Q: What is the starting design, and how does it sit?

A: It is an antibody Fv against an FMN-binding domain protein from the Terrabacteria group.

Target: MQVQITVSGGSISTVTAIKYPNETNQSQTISAQVIPTYEQEAVSAQSADIKLVSGATETYTGFTGSLQDAINQAEQGGS

Starting design: VH: EVQLVESGGGLVQPGGSLRLSCVASGFTFSDYHMNWVRQAPGKGLEWLSYISLGGGFIYYADSVKGRFTISRDNAKNSMYLQMNSLRAEDTAVYYCVRKQGGFRRGSGGHGLGSWGQGTLVTVSS VL: DIVMTQSPLSLPVTPGEPASISCRSSQSFLNLNPTFLDWYLQKPGQSPQLLIYLVSKRASGVPDRFSGSGSGTDFTLKISRVEAEDVGVYYCMQRHENPTFGQGTRLEIK

Co-folded model of the target and the binder:
């Protein structure tokens, strides 16, 4: 899972999952259903503090971890 | 300074309704996710509900889902909890809670950082 | 719901000595990064206040004698030297799902 953020005006303006588990049709369907919600929730929260959706634990784990890494990089570079 | 002031608590009979209000000051209210948390007398803390900046994300504890409705009015710096079908087990102090800041804006991510003084709701025959 | 279980429920301490409070979750947070596990203090007659967030990060204004640690199902709040102002009830909380608090640990001076 790779997540990118864009920062504009001192805040996160977009959160985008670039690559997520996984390449199979079934797993791709589950990820496609929850990722837009996680992306929108992350922008609203300005953080990786988003709600785990039942049945999507693997996607949640990958998304929040990658998002936190992106946030950490942005905070280090923006100091 | 951050201030959260709850009101609307009182005595109500089982099956009744109350509407709680929380008025915020000292920060840009529309930039923060808001929560309701309650504490029954002599008991621990129970999270009840959460509302995002514009209300796009709303969550409820199972114990209150379908009976309580959270809302906010950002123009009035206010959050509300409409409580219907009240039960004796809903007797508690109700806290308005601001989630502590995240990336540069102070919006959520760092926990429940600011709490009001609470308003008492008593549900009794 | 994820159940958070604290121990001990009552913790009398001598001023100047260390204290340790345990919090155990019914579901493992292993491999969750960040780990949304917080600690709150409710002093007598006051509203709760945030002490520690993300397992180990101190909230603004919290003295460095407070520290948090843990992973998986086991989390610990430590006070290196208890002071009289530390009296109150300590709660852990998870916020991965609908937030749930532990039942509380009452810290008292003895």
């Amino acid at each position: 899972m790779q997540v990118q953020i864009t920062v504009s005006g001192g805040s996160i303006s977009t959160v985008t999952a670039i690559k997520y588990p996984n390449e199979t049709n079934q797993s791709q369907t589950i990820s496609a259903q929850v990722i837009p919600t996680y992306e929108q929730e992350a922008v609203s929260a300005q953080s990786a503090d988003i709600k785990l959706v039942s049945g999507a634990t693997e996607t949640y784990t990958g998304f929040t971890g990658s998002l936190q890494d992106a946030i950490n990089q942005a905070e280090q570079g923006g100091s | 300074e951050v201030q959260l002031v709850e009101s609307g608590g009182g005595l109500v009979q089982p099956g009744g309704s109350l509407r709680l209000s929380c008025v915020a000051s000292g920060f840009t209210f529309s930039d923060y996710h808001m929560n309701w948390v309650r504490q029954a007398p002599g008991k621990g803390l129970e999270w009840l509900s959460y509302i995002s900046l514009g209300g796009g994300f709303i969550y409820y504890a199972d114990s209150v889902k379908g009976r309580f409705t959270i809302s906010r009015d950002n123009a009035k710096n206010s959050m509300y909890l409409q409580m219907n079908s009240l039960r004796a087990e809903d007797t508690a102090v109700y806290y308005c809670v601001r989630k502590q800041g995240g990336f540069r804006r102070g919006s959520g991510g760092h926990g429940l950082g600011s709490w009001g003084q609470g308003t008492l709701v008593t549900v009794s025959s | 719901d994820i159940v958070m279980t604290q121990s001990p429920l009552s913790l009398p301490v001598t001023p100047g000595e260390p204290a340790s409070i345990s919090c155990r979750s019914s579901q493992s947070f292993l491999n969750l990064n960040p780990t949304f596990l917080d600690w709150y203090l409710q002093k007598p007659g006051q509203s709760p206040q945030l002490l520690i967030y993300l397992v180990s990060k101190r909230a603004s204004g919290v003295p460095d004698r407070f520290s948090g640690s843990g992973s998986g199902t086991d989390f610990t709040l430590k006070i290196s030297r208890v002071e009289a102002e530390d009296v109150g009830v300590y709660y852990c909380m998870q916020r991965h799902e609908n937030p749930t608090f532990g039942q509380g640990t009452r810290l008292e001076i003895k």

Numbering is sequential along each chain. All structures are predicted, and outcomes come from scoring their interfaces, not from measurement.

Heavy CDR-H1 and CDR-H2 meet the target helix spanning Gln40 to Ala45, while heavy Phe103 nestles among target Val7, Ile12, Ala74 and their neighbours. Heavy Lys99 and light Arg95 form salt bridges with target Asp49. Light CDR-L3 follows the same target loop, and CDR-L1 reaches the helix around target Thr64.

Q: What does the first trial, heavy Arg104Ser, do?

A: It is predicted to destabilize the complex greatly. This CDR-H3 arginine rests on target Gly10 and hydrogen-bonds to the backbone of target Ala74. Serine, perhaps too short to substitute, yields no reliable pose.

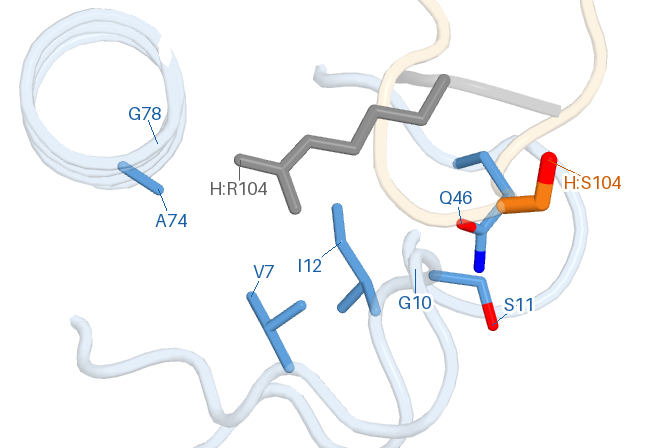
Heavy Arg104Ser overlaid on the earlier pose near target Gly10 and Ala74, with the old side chain gray, the new orange and target residues blue. Dashes in these pictures mark polar contacts in a single prediction; some don't hold up in repeat predictions, and the text doesn't count them.

Q: And light Arg95Tyr, in CDR-L3?

A: It is inferior by the score. Uncharged tyrosine cannot keep the salt bridge to target Asp49, which may explain why the placement becomes uncertain.

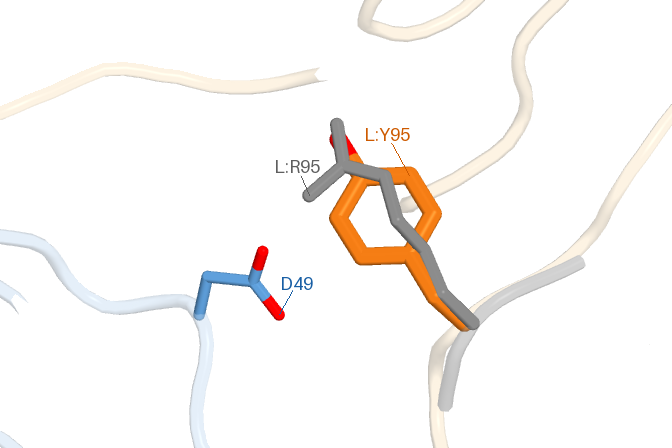
Light Arg95Tyr overlaid on the earlier pose beside target Asp49.

Q: What about heavy Ser107Asn/light Glu97Arg?

A: The pair is predicted to be strongly deleterious. Heavy Ser107, in CDR-H3, has no consistent contact, while light Glu97 lies against target Leu52. The charge reversal is a suspect, but the docking is unresolved and neither mutation is tested alone.

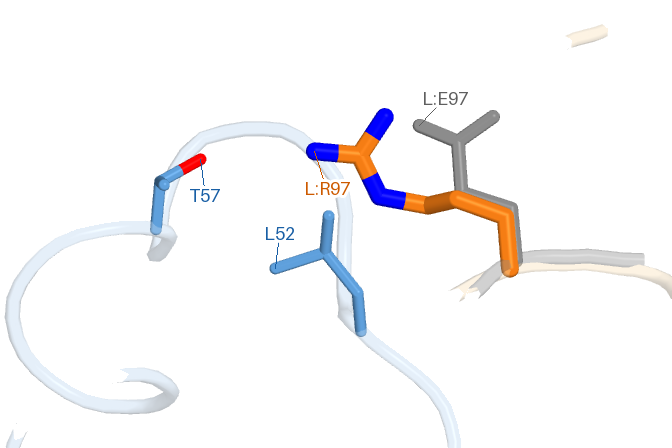
Light Glu97Arg overlaid on the earlier pose near target Leu52 and Thr57.

Q: How does light Phe36Leu fare?

A: It is far inferior by the score. The CDR-L1 ring covers target Ala48 and Asp49. Leucine, hydrophobic but without that flat face, gives no dependable pose.

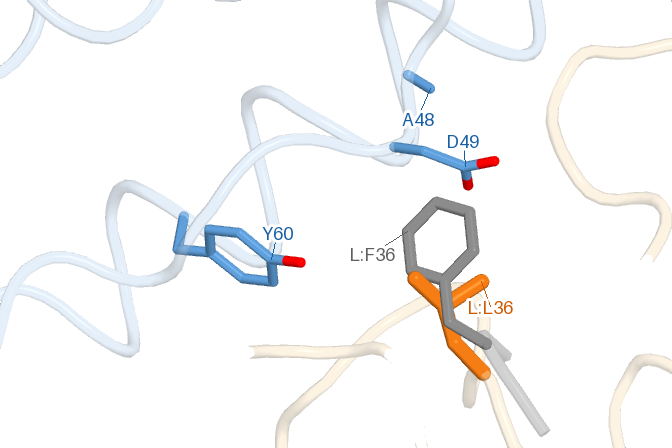
Light Phe36Leu near target Ala48, Asp49 and Tyr60.

Q: And heavy Phe57Ala, in CDR-H2?

A: A large destabilization is predicted. Phenylalanine leans on target Gln40 and Glu41, a surface a methyl group probably cannot cover, and the model loses confidence in the placement.

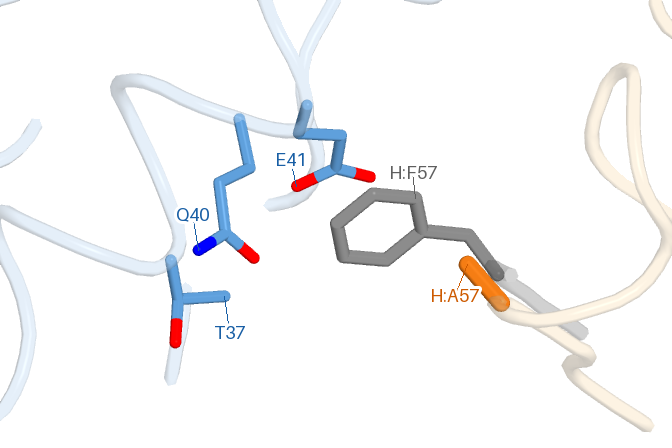
Heavy Phe57Ala overlaid on the earlier pose near target Gln40 and Glu41.

Q: What comes of heavy His33Asn, in CDR-H1?

A: It is predicted to be beneficial and becomes the current lead. Histidine hydrogen-bonds to target Ser44, whereas the smaller asparagine bonds to the backbone of target Ala45. Heavy Ser52 now bonds to target Ser44, and heavy Leu53 meets target Gln46. This closer CDR-H2 fit seems to outweigh lost packing on target Gly10 and Ala48.

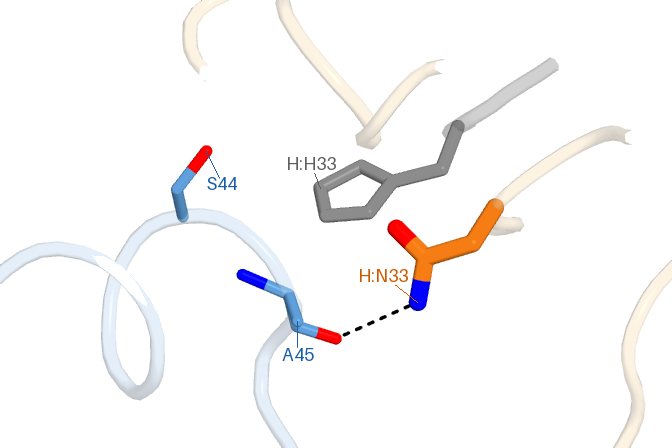
Heavy His33Asn beside target Ser44 and Ala45.

Q: On that lead, what does light Pro34Ala do?

A: It is predicted to be highly deleterious. The CDR-L1 proline sits against target Thr64 and Gln68, and alanine leaves the pose in doubt. The ring may supply both contact surface and loop rigidity.

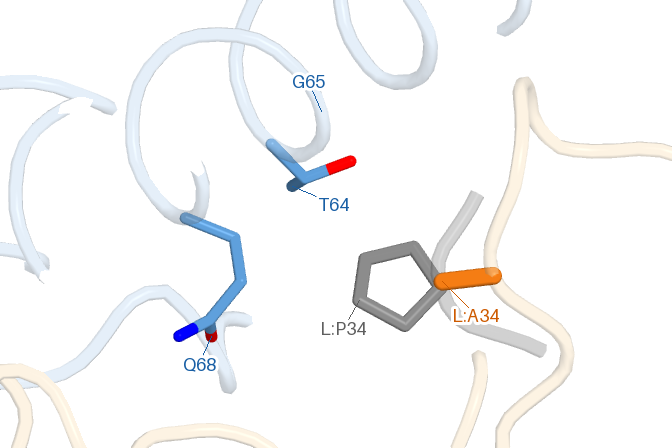
Light Pro34Ala overlaid on the earlier pose near target Thr64 and Gln68.

Q: And heavy Leu53Met/Phe103Trp?

A: This variant is much inferior by the score, with no trustworthy pose. Heavy Leu53 touches target Ala45 and Gln46, and heavy Phe103 fills a largely hydrophobic pocket including target Val7, Ile12 and Ile71. Tryptophan may be too bulky, though methionine could also contribute.

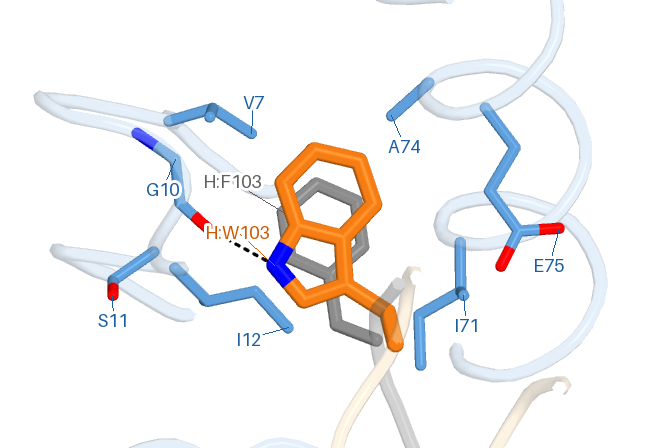
Heavy Phe103Trp among target Val7, Ile12, Ile71 and Ala74.

Q: What about heavy Arg104Tyr/light Phe36Leu?

A: Together they are predicted to destabilize the complex severely. In the lead, heavy Arg104 makes a backbone hydrogen bond to target Glu75, and light Phe36 covers target Asp49. The variant has no clear placement. Since the leucine is deleterious alone, this says little about the tyrosine.

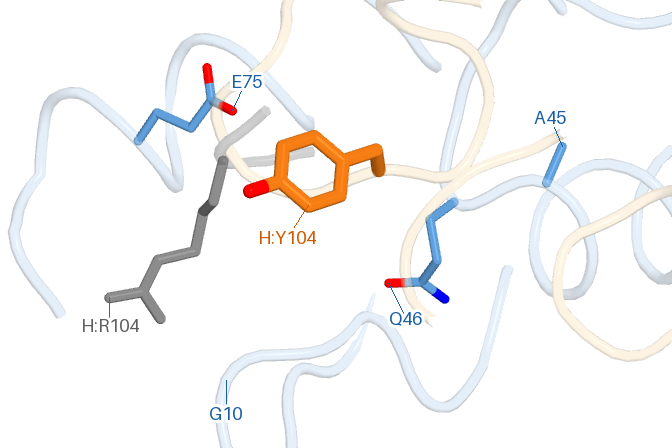
Heavy Arg104Tyr overlaid on the earlier pose near target Gln46 and Glu75.

Q: How does heavy Leu53Ile/Phe57Leu compare?

A: It is inferior by the score. Isoleucine only grazes target Ser44 and Gln46, while leucine keeps target Glu41 and Ser44 but loses Gln40. Heavy Ser52 loses its hydrogen bond and heavy Tyr59 its packing on target Glu41. Although heavy Phe103 gains target Gly10, CDR-H2 appears looser, through either mutation or both.

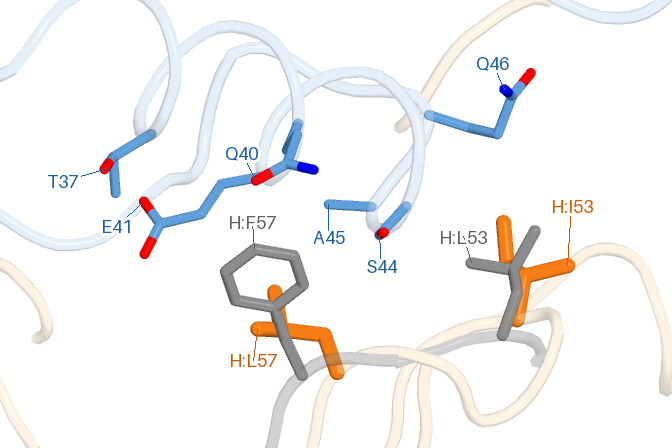
Heavy Leu53Ile/Phe57Leu along target Gln40, Glu41, Ser44 and Gln46.

Q: And heavy Phe57Tyr/light Asn33Leu?

A: The prediction is strongly deleterious, with no settled pose. Tyrosine adds a hydroxyl to the ring lying on target Gln40, Glu41 and Ser44. Leucine replaces a polar CDR-L1 residue with backbone hydrogen bonds to target Thr64 and Gly65. Their effects cannot be separated.

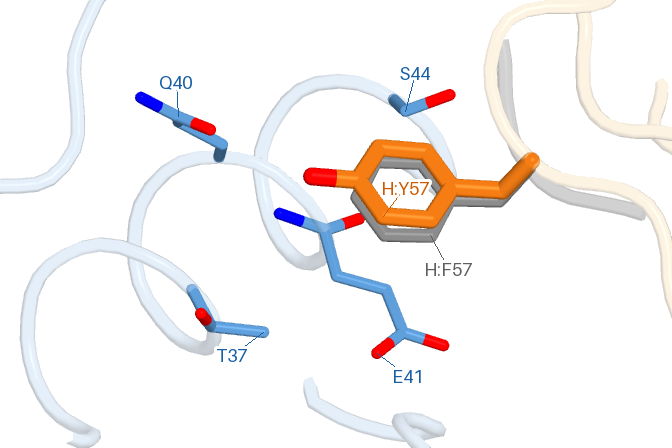
Heavy Phe57Tyr near target Gln40, Glu41 and Ser44.

Q: What does heavy Tyr59Ile do?

A: It is predicted to destabilize the complex markedly. This CDR-H2 tyrosine hydrogen-bonds to target Glu41 and lies against target Lys51. Isoleucine has neither hydroxyl nor ring, a plausible reason the docking turns unreliable.

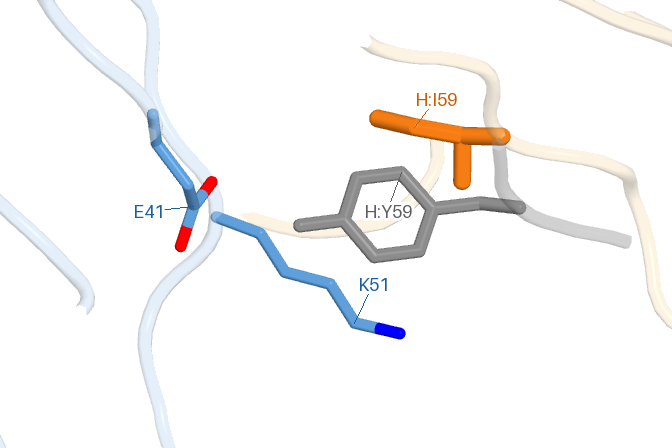
Heavy Tyr59Ile beside target Glu41 and Lys51.

Q: What about heavy Gly54Asp/light Asn33Gln?

A: The pair is predicted to stabilize the complex, and is carried forward as the current lead. Where glycine has no lasting contact, the CDR-H2 aspartate touches target Ser44 and hydrogen-bonds to it. Glutamine preserves the backbone bonds to target Thr64 and Gly65. The new contact suggests a role for aspartate, but no trial isolates it.

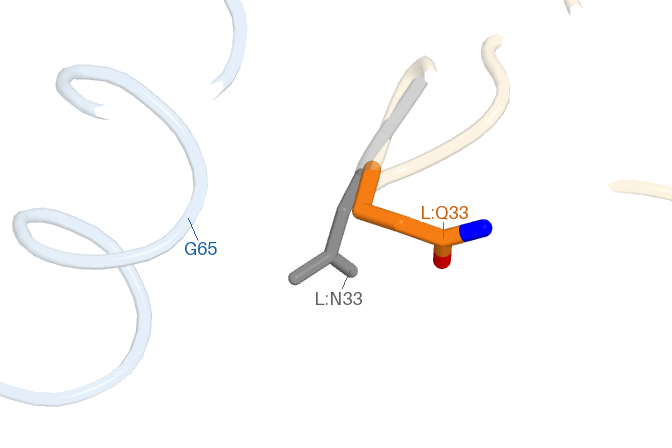
Light Asn33Gln beside target Gly65.

Q: And heavy Gly102Glu, in CDR-H3?

A: It is far inferior by the score. Glycine just brushes target Gln46, Ser47 and Glu75, and glutamate does likewise, adding Ala45. These contacts do not explain the drop; charge repulsion from target Glu75 or loop strain might.

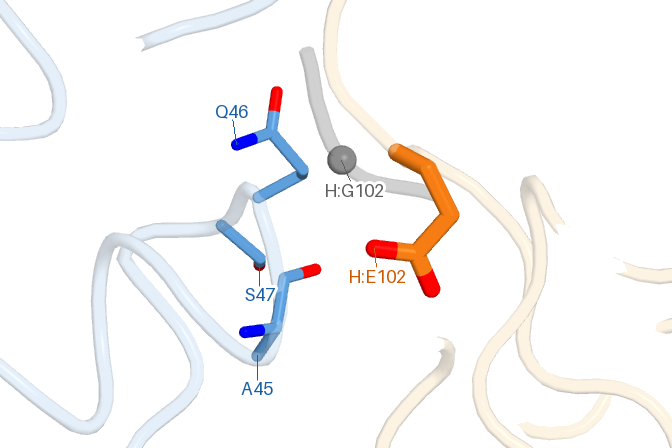
Heavy Gly102Glu near target Ala45, Gln46 and Ser47.

Q: How does light Phe36Tyr fare?

A: It is predicted to be neutral, so the lead keeps phenylalanine. The ring still covers target Asp49, and tyrosine adds a hydrogen bond to the backbone of target Ala48, while heavy Ser52 loses its bond to target Ser44. Taken with the leucine result, this suggests the aromatic ring is what matters.

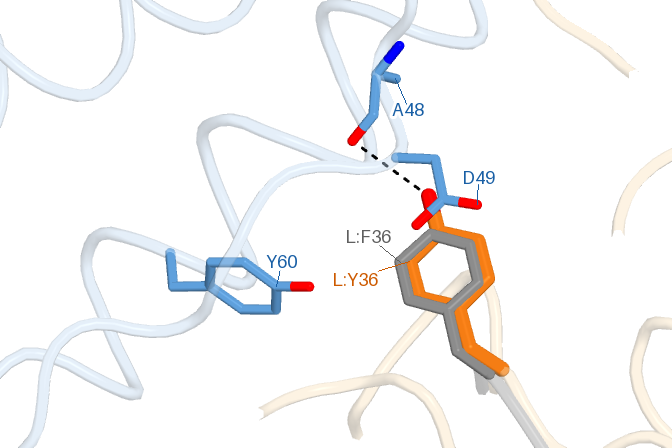
Light Phe36Tyr near target Ala48, Asp49 and Tyr60.

Q: And light Leu32Tyr/Glu97Ala?

A: This pair is superior by the score and becomes the current lead. In CDR-L1, leucine touches only target Tyr60, whereas tyrosine spreads across target Thr57, Tyr60 and Thr61. Alanine trades glutamate's packing on target Leu52 for glancing contact with target Lys51 and Leu52. The broader aromatic surface may help, but the gain belongs to the pair.

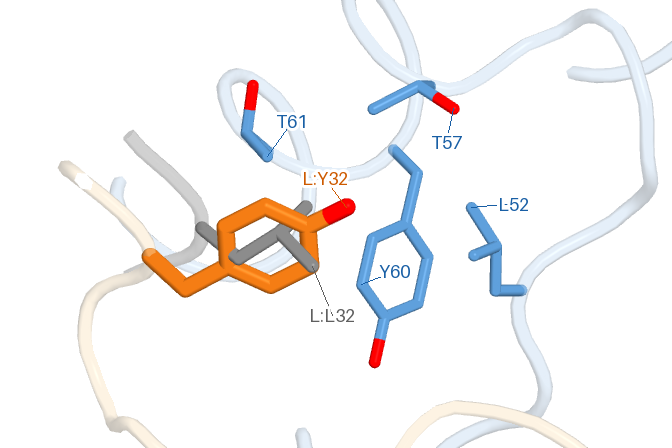
Light Leu32Tyr near target Thr57, Tyr60 and Thr61.

Q: What does heavy His110Tyr do?

A: It is predicted to be neutral and is not kept. Neither side chain at this CDR-H3 position engages the target consistently.

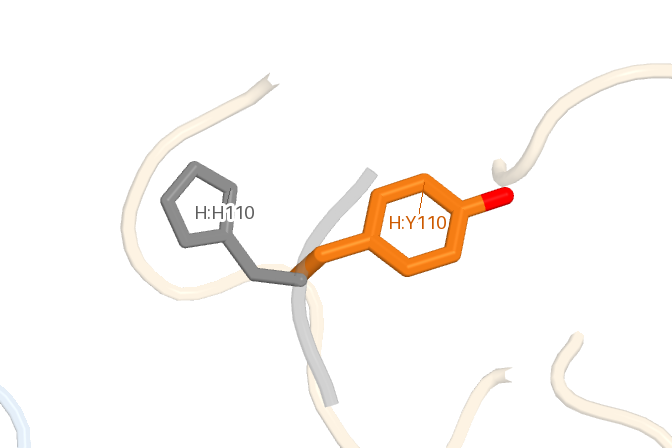
Heavy His110Tyr, with no target residue close enough to draw.

Q: Which design is best overall?

A: The one carrying heavy His33Asn/Gly54Asp and light Leu32Tyr/Asn33Gln/Glu97Ala. It is far superior to the start by the score, with a confidently predicted interface.

Final design: VH: EVQLVESGGGLVQPGGSLRLSCVASGFTFSDYNMNWVRQAPGKGLEWLSYISLDGGFIYYADSVKGRFTISRDNAKNSMYLQMNSLRAEDTAVYYCVRKQGGFRRGSGGHGLGSWGQGTLVTVSS VL: DIVMTQSPLSLPVTPGEPASISCRSSQSFLNYQPTFLDWYLQKPGQSPQLLIYLVSKRASGVPDRFSGSGSGTDFTLKISRVEAEDVGVYYCMQRHANPTFGQGTRLEIK

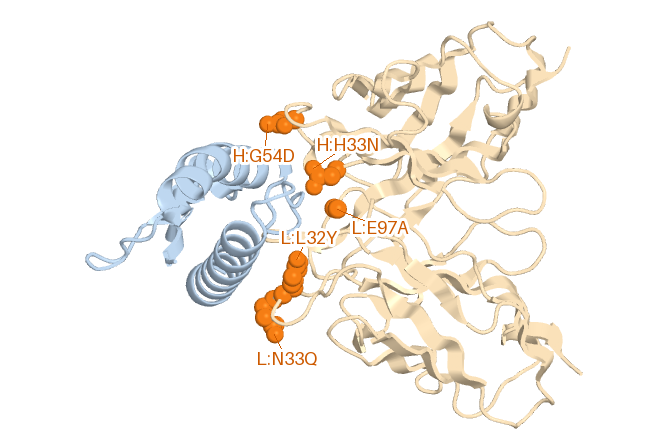
The final complex, with the target pale blue, the binder pale orange and the changed side chains as orange spheres.

Q: What does this target want from a binder?

A: Along the target helix from Gln40 to Ala45, the predictions favor aromatic heavy Phe57 and Tyr59, with compact, polar heavy Asn33 nearby. Around target Asp49, they favor the positive charges of heavy Lys99 and light Arg95, plus a ring at light 36. Heavy Phe103 occupies the hydrophobic pocket, flanked by heavy Gly102 and Arg104. Light Pro34 rests on target Gln68, while light His96 and Asn98 hydrogen-bond to target Leu52 and Lys51. Heavy Asp54 and light Tyr32 add contacts, though each is supported only as part of a pair.

The predictions disfavor stripping the rings from heavy 57 and 59 or light 34 and 36, replacing heavy Arg104 with serine or light Arg95 with tyrosine, and putting glutamate at heavy 102.